# Editing a nanobody against a Gloeobacterales transcriptional regulator

We began with a 121-residue nanobody, seated against a helical surface of a transcriptional regulator from Gloeobacterales.

The target, possibly one domain of that protein: MPFPRSRSRPPKLRLPLVLNREECEVLGCALEQAIAEAAPGSDELALLYTLLRKTERIGRKFADEATRWGTDDLGDD

The starting nanobody: QVQLQESGGGLVQAGGSLRLSCAASGRIDIIFIMGWYRQAPGKERELVATIGNWGVTKYADSVRGRFTIARDNAKNTVYLQMNSLNPEDTAVYYCNADAVAEGAEGYSEYWGQGTQVTVSS

A model of the two together, with the target as the first chain:
């Protein structure tokens, strides 16, 4: 019976973040404020852009839902 | 493969106004931030203003209150409204963006070719 290659977990554990519209807008603004203060070319800036890209994808889903069902369907969230 | 195209520069008298535009085109995944830098003869290029997709702006102290940056995300276009211009604003103005080209692994910095703004006294 083969042994597992390693007993440790993969370093790429990823967990979800669930946001409503207001939380997404606040997060996007906060990330952009941090980006404005980060050093050009830094690892911090690259990671902040990675986070902002994920936030933009969530934001697009709110816009897509508004198009499909109108703003009234999304306004209560 | 992102291209920035500027317009709106020219000659204006002191106290006047100009509006610069910059449109991004090409194979674009996302544009994180767009903005304007300027370079006067004999000086280093300096930040004028930036704006992100979520509306966070940054201005140089020398232009605060006179210049307004705005962005149309649907058109990938940034605008710089320049009011109360003075001769010290004379410079080449460059559009700038940090963006991810479609298919790229990370972001790159892109520059326009520049547009001349000349303010006569």
């Amino acid at each position: 019976m083969p042994f597992p290659r390693s007993r440790s977990r993969p370093p790429k554990l990823r967990l979800p973040l669930v946001l409503n519209r207001e939380e997404c807008e606040v997060l996007g603004c906060a990330l952009e404020q941090a980006i404005a203060e980060a050093a050009p070319g830094s690892d911090e800036l690259a990671l902040l852009y990675t986070l902002l890209r994920k936030t933009e994808r969530i934001g697009r889903k709110f816009a897509d839902e508004a198009t499909r069902w109108g703003t009234d369907d999304l306004g209560d969230d | 493969q992102v291209q920035l195209q500027e317009s709106g520069g020219g000659l204006v008298q002191a106290g006047g106004s100009l509006r610069l535009s910059c449109a991004a085109s090409g194979r674009i995944d996302i544009i994180f931030i767009m903005g304007w830098y300027r370079q006067a003869p004999g000086k280093e290029r300096e930040l004028v203003a930036t704006i992100g997709n979520w509306g966070v702006t940054k201005y140089a102290d020398s232009v605060r209150g006179r210049f307004t940056i705005a962005r149309d995300n649907a058109k990938n276009t940034v605008y710089l409204q320049m009011n109360s211009l003075n001769p010290e604003d004379t410079a080449v103005y460059y559009c700038n963006a940090d963006a991810v080209a479609e298919g790229a692994e990370g972001y790159s910095e892109y520059w326009g070719q520049g547009t001349q703004v000349t303010v006569s006294s």

All structures and binding effects here were computed rather than measured, and could be mistaken. Numbering runs sequentially along each chain, without an antibody scheme.

In the binder's CDR1, D29 formed a salt bridge with target R53, and F32 rested against target Y49, L52 and R53. In CDR2, W54 spread between the target's C24–E32 stretch and its T55 and E56, while binder N53, W54 and V56 made backbone hydrogen bonds with target E32. From CDR3, D98 and Y107 met target Y49.

Each mutant was compared with its parent, the best design so far.

## D29→S and V100→I

With D29→S and V100→I, the binder was predicted to bind about equally well. Serine replaced the salt bridge to target R53 with a hydrogen bond, while isoleucine in CDR3 leaned on that arginine, which valine had only grazed. A loss and a gain may have cancelled. The parent stayed.

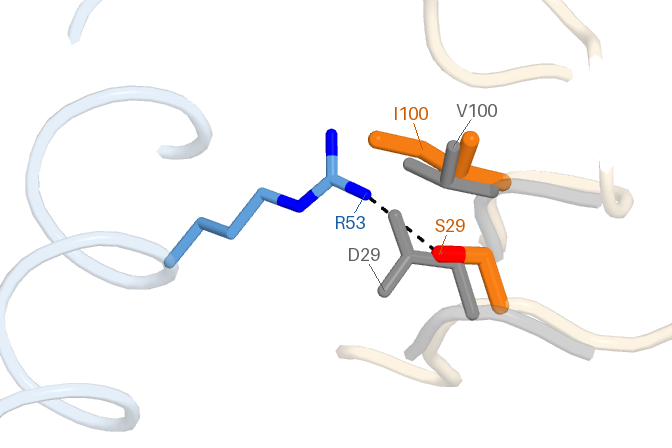
D29→S and V100→I beside target R53, with old side chains in gray, new ones in orange and target residues in blue. Here and below, any dashes link polar atoms that lie close in one sampled model; the text follows the consensus of the predictions, so the two can differ.

## F32→W

The predicted outcome of F32→W was a large loss of binding. Phenylalanine had lain against target Y49, L52 and R53, but the mutant could not be placed reliably. Perhaps the larger ring fitted poorly among this parent's side chains. The edit was dropped.

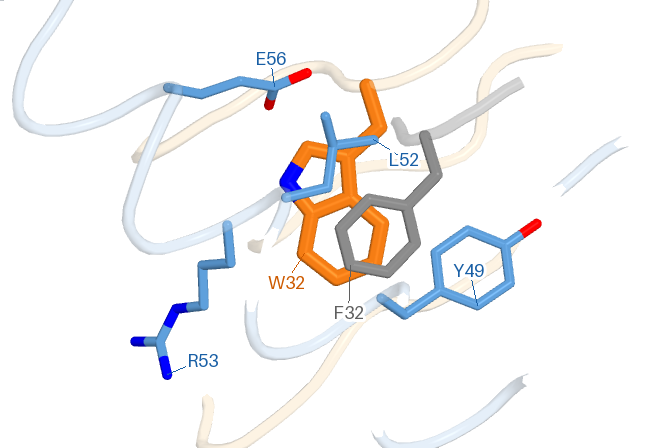
F32→W with target Y49, L52, R53 and E56.

## V56→F

The binder carrying V56→F outperformed its parent in predicted binding. In CDR2, valine had touched target C29, E32 and Q33; phenylalanine covered E32, Q33 and A36, keeping the backbone bond to E32. Elsewhere, binder W54 reached target G59, binder K58 lost its hydrogen bond to target A36, and binder Y107 left target A46.

The ring's longer reach along the helix probably outweighed those losses. This mutant became the parent.

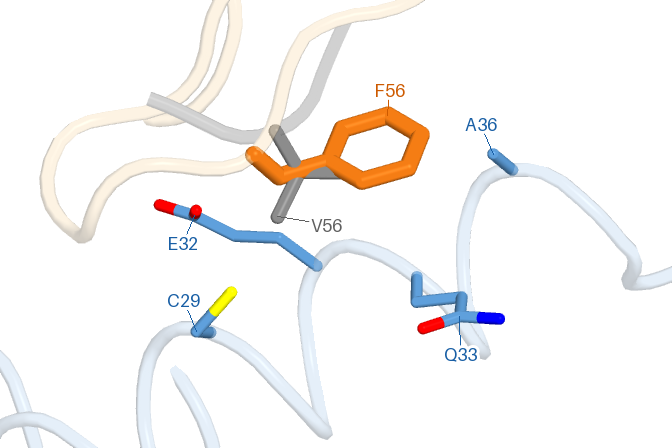
V56→F with target C29, E32, Q33 and A36.

## W54→L

W54→L strongly destabilized the modelled complex. Tryptophan had spanned target C24, E25, G28, C29, E32, T55, E56 and G59, whereas leucine reached only G28 and E32. Hydrogen bonds to target E56 from binder positions 53 and 54 also disappeared. Leucine, though hydrophobic, apparently offered too little surface for this site, so W54 stayed.

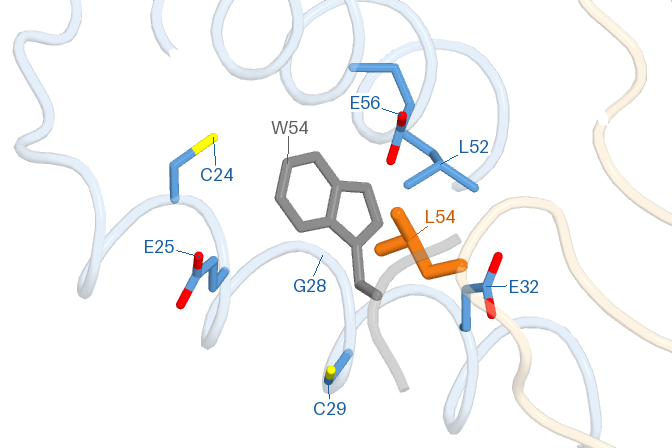
W54→L with target residues including C24, G28, E32 and E56.

## G52→L

G52→L raised a flag for a large predicted loss of affinity. This CDR2 glycine had only brushed target E32, and the mutant gave no dependable structure. A bulky side chain might have crowded the neighbouring backbone bonds to that glutamate.

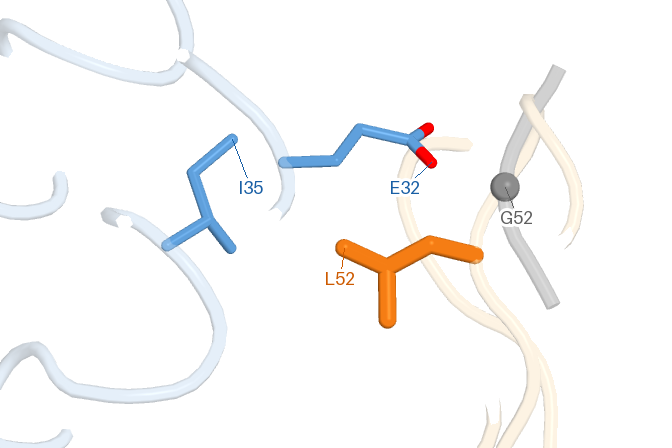
G52→L with target E32 and I35.

## G52→H

With G52→H, predicted target engagement fell far below the parent's. Histidine could in principle have hydrogen-bonded to nearby target E32, yet no convincing arrangement emerged. A polar ring seemed no more welcome than leucine.

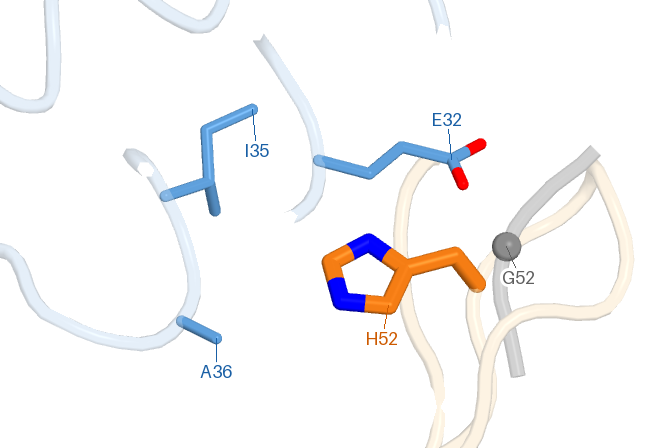
G52→H with target E32, I35 and A36.

## G52→A

When G52→A was made, the binder was expected to bind far worse, again without a reliable placement. Alanine adds just a methyl group, which suggested either that there was no spare room near target E32 or that the loop needed backbone angles peculiar to glycine. G52 was retained.

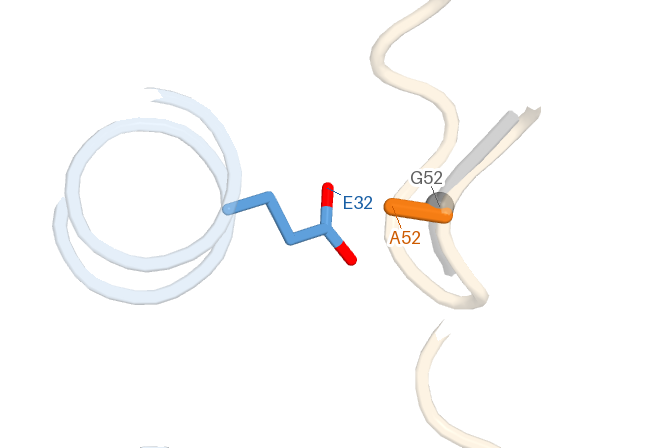
G52→A laid onto the parent's pose, beside target E32.

## F32→E and G55→L

The computed outcome of F32→E with G55→L was a loss of binding. In this parent, F32 covered target Y49, L52, R53 and E56; glutamate kept only L52, and binder D98 stopped packing against Y49. In CDR2, L55 made a backbone bond with target E32, where glycine had skimmed C29 and E32.

Losing the ring was a plausible cost, but neither edit was tested alone. Neither was kept.

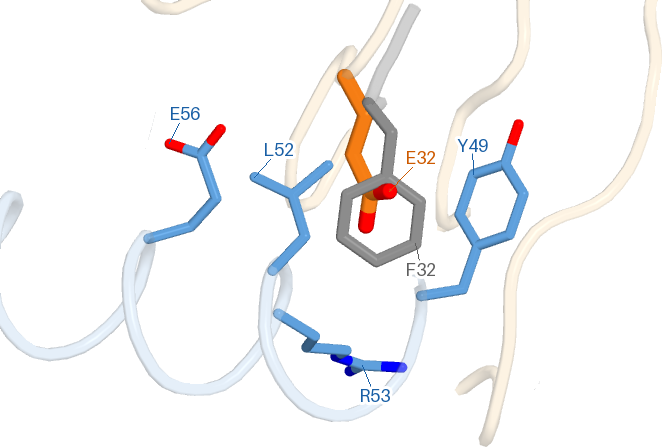
F32→E with target Y49, L52, R53 and E56.

## F56→K

The binder carrying F56→K fell far short of its parent in predicted binding. Its contacts could not be assigned with confidence. Lysine might have seemed a natural partner for target E32, but a flexible, charged chain was probably a poor substitute for a ring lying over E32, Q33 and A36. F56 stayed.

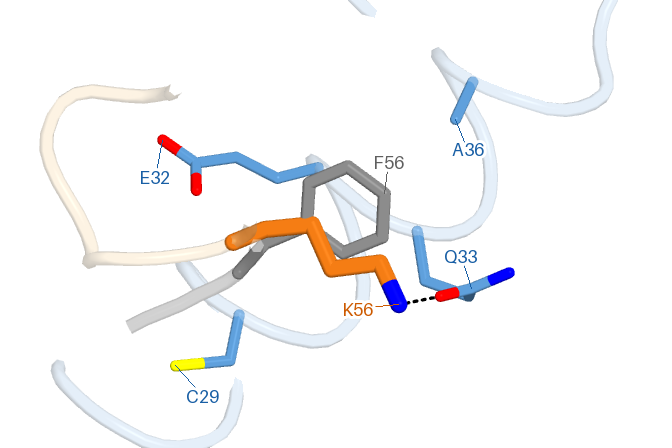
F56→K with target C29, E32, Q33 and A36.

## F32→W and I33→W

Together, F32→W and I33→W stabilized the modelled complex. W32 kept the contacts with target Y49, L52, R53 and E56. Next door in CDR1, isoleucine had touched only target I35; W33 added packing against E32 and a hydrogen bond to Y49, something isoleucine's side chain cannot offer. Binder G55 gained a backbone bond with target E32, while binder N53 and W54 lost their hydrogen bonds to target E56.

Remember that F32→W alone had fared very poorly in an earlier parent. W33 may have helped its neighbour settle, but I33→W was never tested alone, so the credit went to the pair. Both were carried forward.

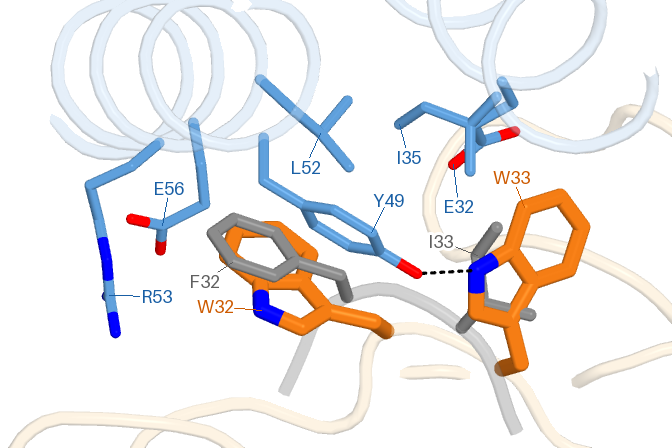
F32→W and I33→W with target E32, I35, Y49, L52, R53 and E56.

## F56→L

F56→L was flagged for a steep predicted drop in affinity and discarded. No trustworthy structure showed what became of the contacts with target E32, Q33 and A36. With valine, lysine and leucine all trailing phenylalanine, a broad, flat ring appeared to matter beyond hydrophobicity alone.

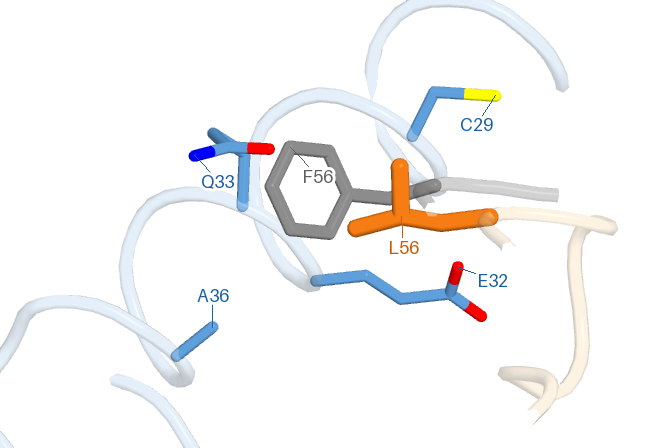
F56→L with target C29, E32, Q33 and A36.

## W54→F

W54→F improved predicted target engagement over the parent. Phenylalanine gave up target C24 and E25, kept G28, C29, E32 and T55, and picked up L52 and E56. The backbone bond with E32 survived. The smaller ring seemed to nest better between the helices while still bridging them, and this mutant became the parent.

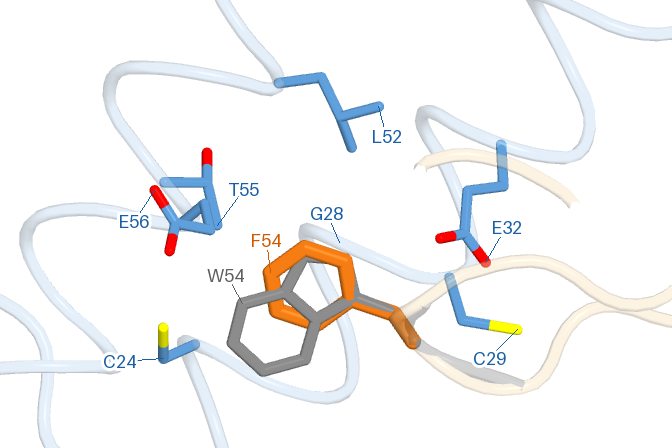
W54→F with target C24, G28, C29, E32, L52, T55 and E56.

## D29→Y and F54→D

With D29→Y and F54→D, the binder was predicted to bind far worse, and no credible complex emerged. By now, binder D29 formed salt bridges with target R53 and R60, plus a backbone bond with R60. Tyrosine removed that charge, while aspartate at 54 replaced the bridging ring with an acid near target E32 and E56. Either could have been responsible, and both were dropped.

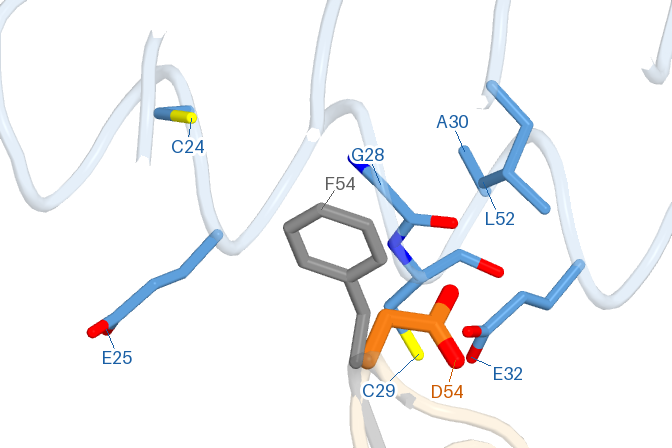
F54→D laid onto the parent's pose, with target residues including G28, C29, E32 and L52.

## F54→I

The predicted outcome of F54→I was a large loss of binding. Isoleucine held target G28, C29 and E32 but missed L52, T55 and E56, and binder D29 lost its links to target R60. As with leucine, a branched side chain seemed unable to span the helices. F54 remained.

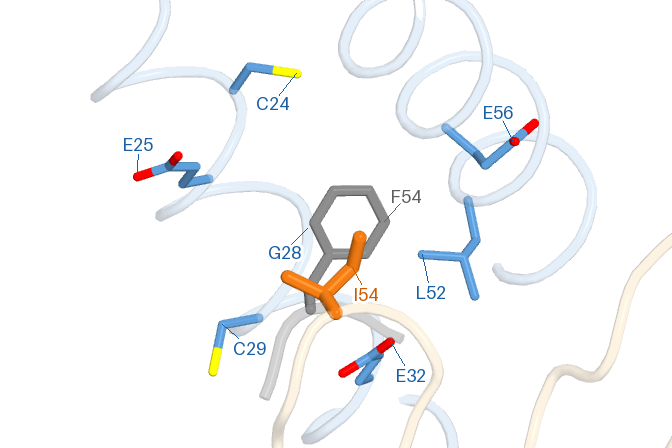
F54→I with target residues including G28, C29, E32, L52 and E56.

## W32→M

The binder carrying W32→M greatly underperformed its parent in computed binding. Methionine retained target L52 but lost Y49, R53 and E56, just as glutamate had. This patch apparently called for an aromatic face, and W32 was kept.

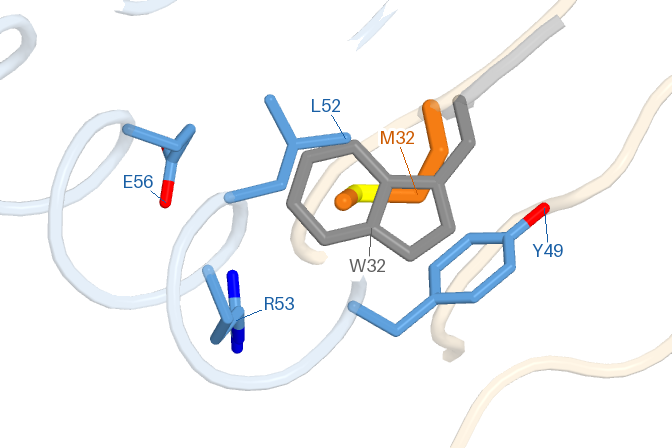
W32→M with target Y49, L52, R53 and E56.

## G52→K and K58→I

G52→K with K58→I sharply destabilized the predicted complex, leaving its geometry uncertain. In the parent's CDR2, K58 had no consistent target contact, and G52 lay close to target E32. The earlier glycine replacements made G52→K the likelier cause, although K58→I was never isolated. Neither was adopted.

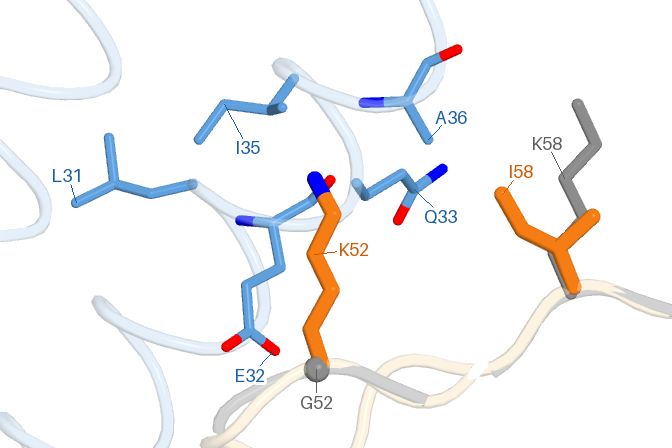
G52→K and K58→I laid onto the parent's pose, with target L31, E32, Q33, I35 and A36.

## F32→W, I33→W, W54→F and V56→F together

The best design overall carried these four edits. It had a confidently modelled interface and was predicted to bind far better than the starting nanobody.

Its sequence: QVQLQESGGGLVQAGGSLRLSCAASGRIDIIWWMGWYRQAPGKERELVATIGNFGFTKYADSVRGRFTIARDNAKNTVYLQMNSLNPEDTAVYYCNADAVAEGAEGYSEYWGQGTQVTVSS

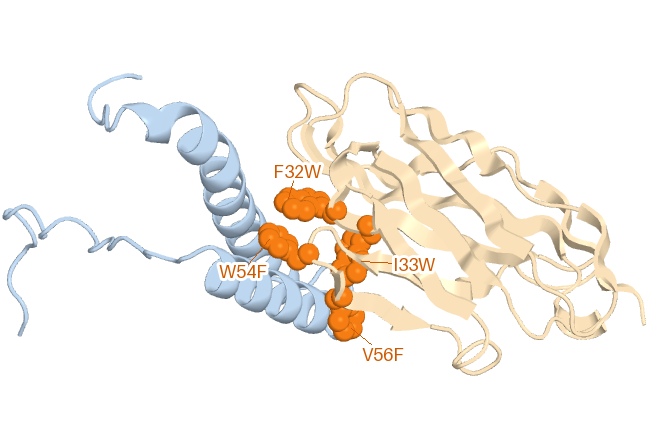
The whole final complex, with the target in pale blue, the binder in pale orange and side chains that differ from the start as orange spheres.

So what did this target want? The predictions favored aromatic rings in CDR1 and CDR2. Binder W32 and W33 worked as a pair, the first covering target Y49, L52, R53 and E56, the second meeting E32, I35 and Y49. Phenylalanine suited binder position 54, bridging the helices, and position 56, lying along target C29 to A36.

Around those rings, the favored design kept glycine at 52 and backbone hydrogen bonds from binder residues 53–56 to target E32. Acidic binder D29 paired with target R53 and R60, though serine had been tolerated there early on, alongside V100→I.

The predictions argued against adding a side chain at binder position 52, against aliphatic or charged replacements at 32, 54 and 56, and against installing W32 without W33.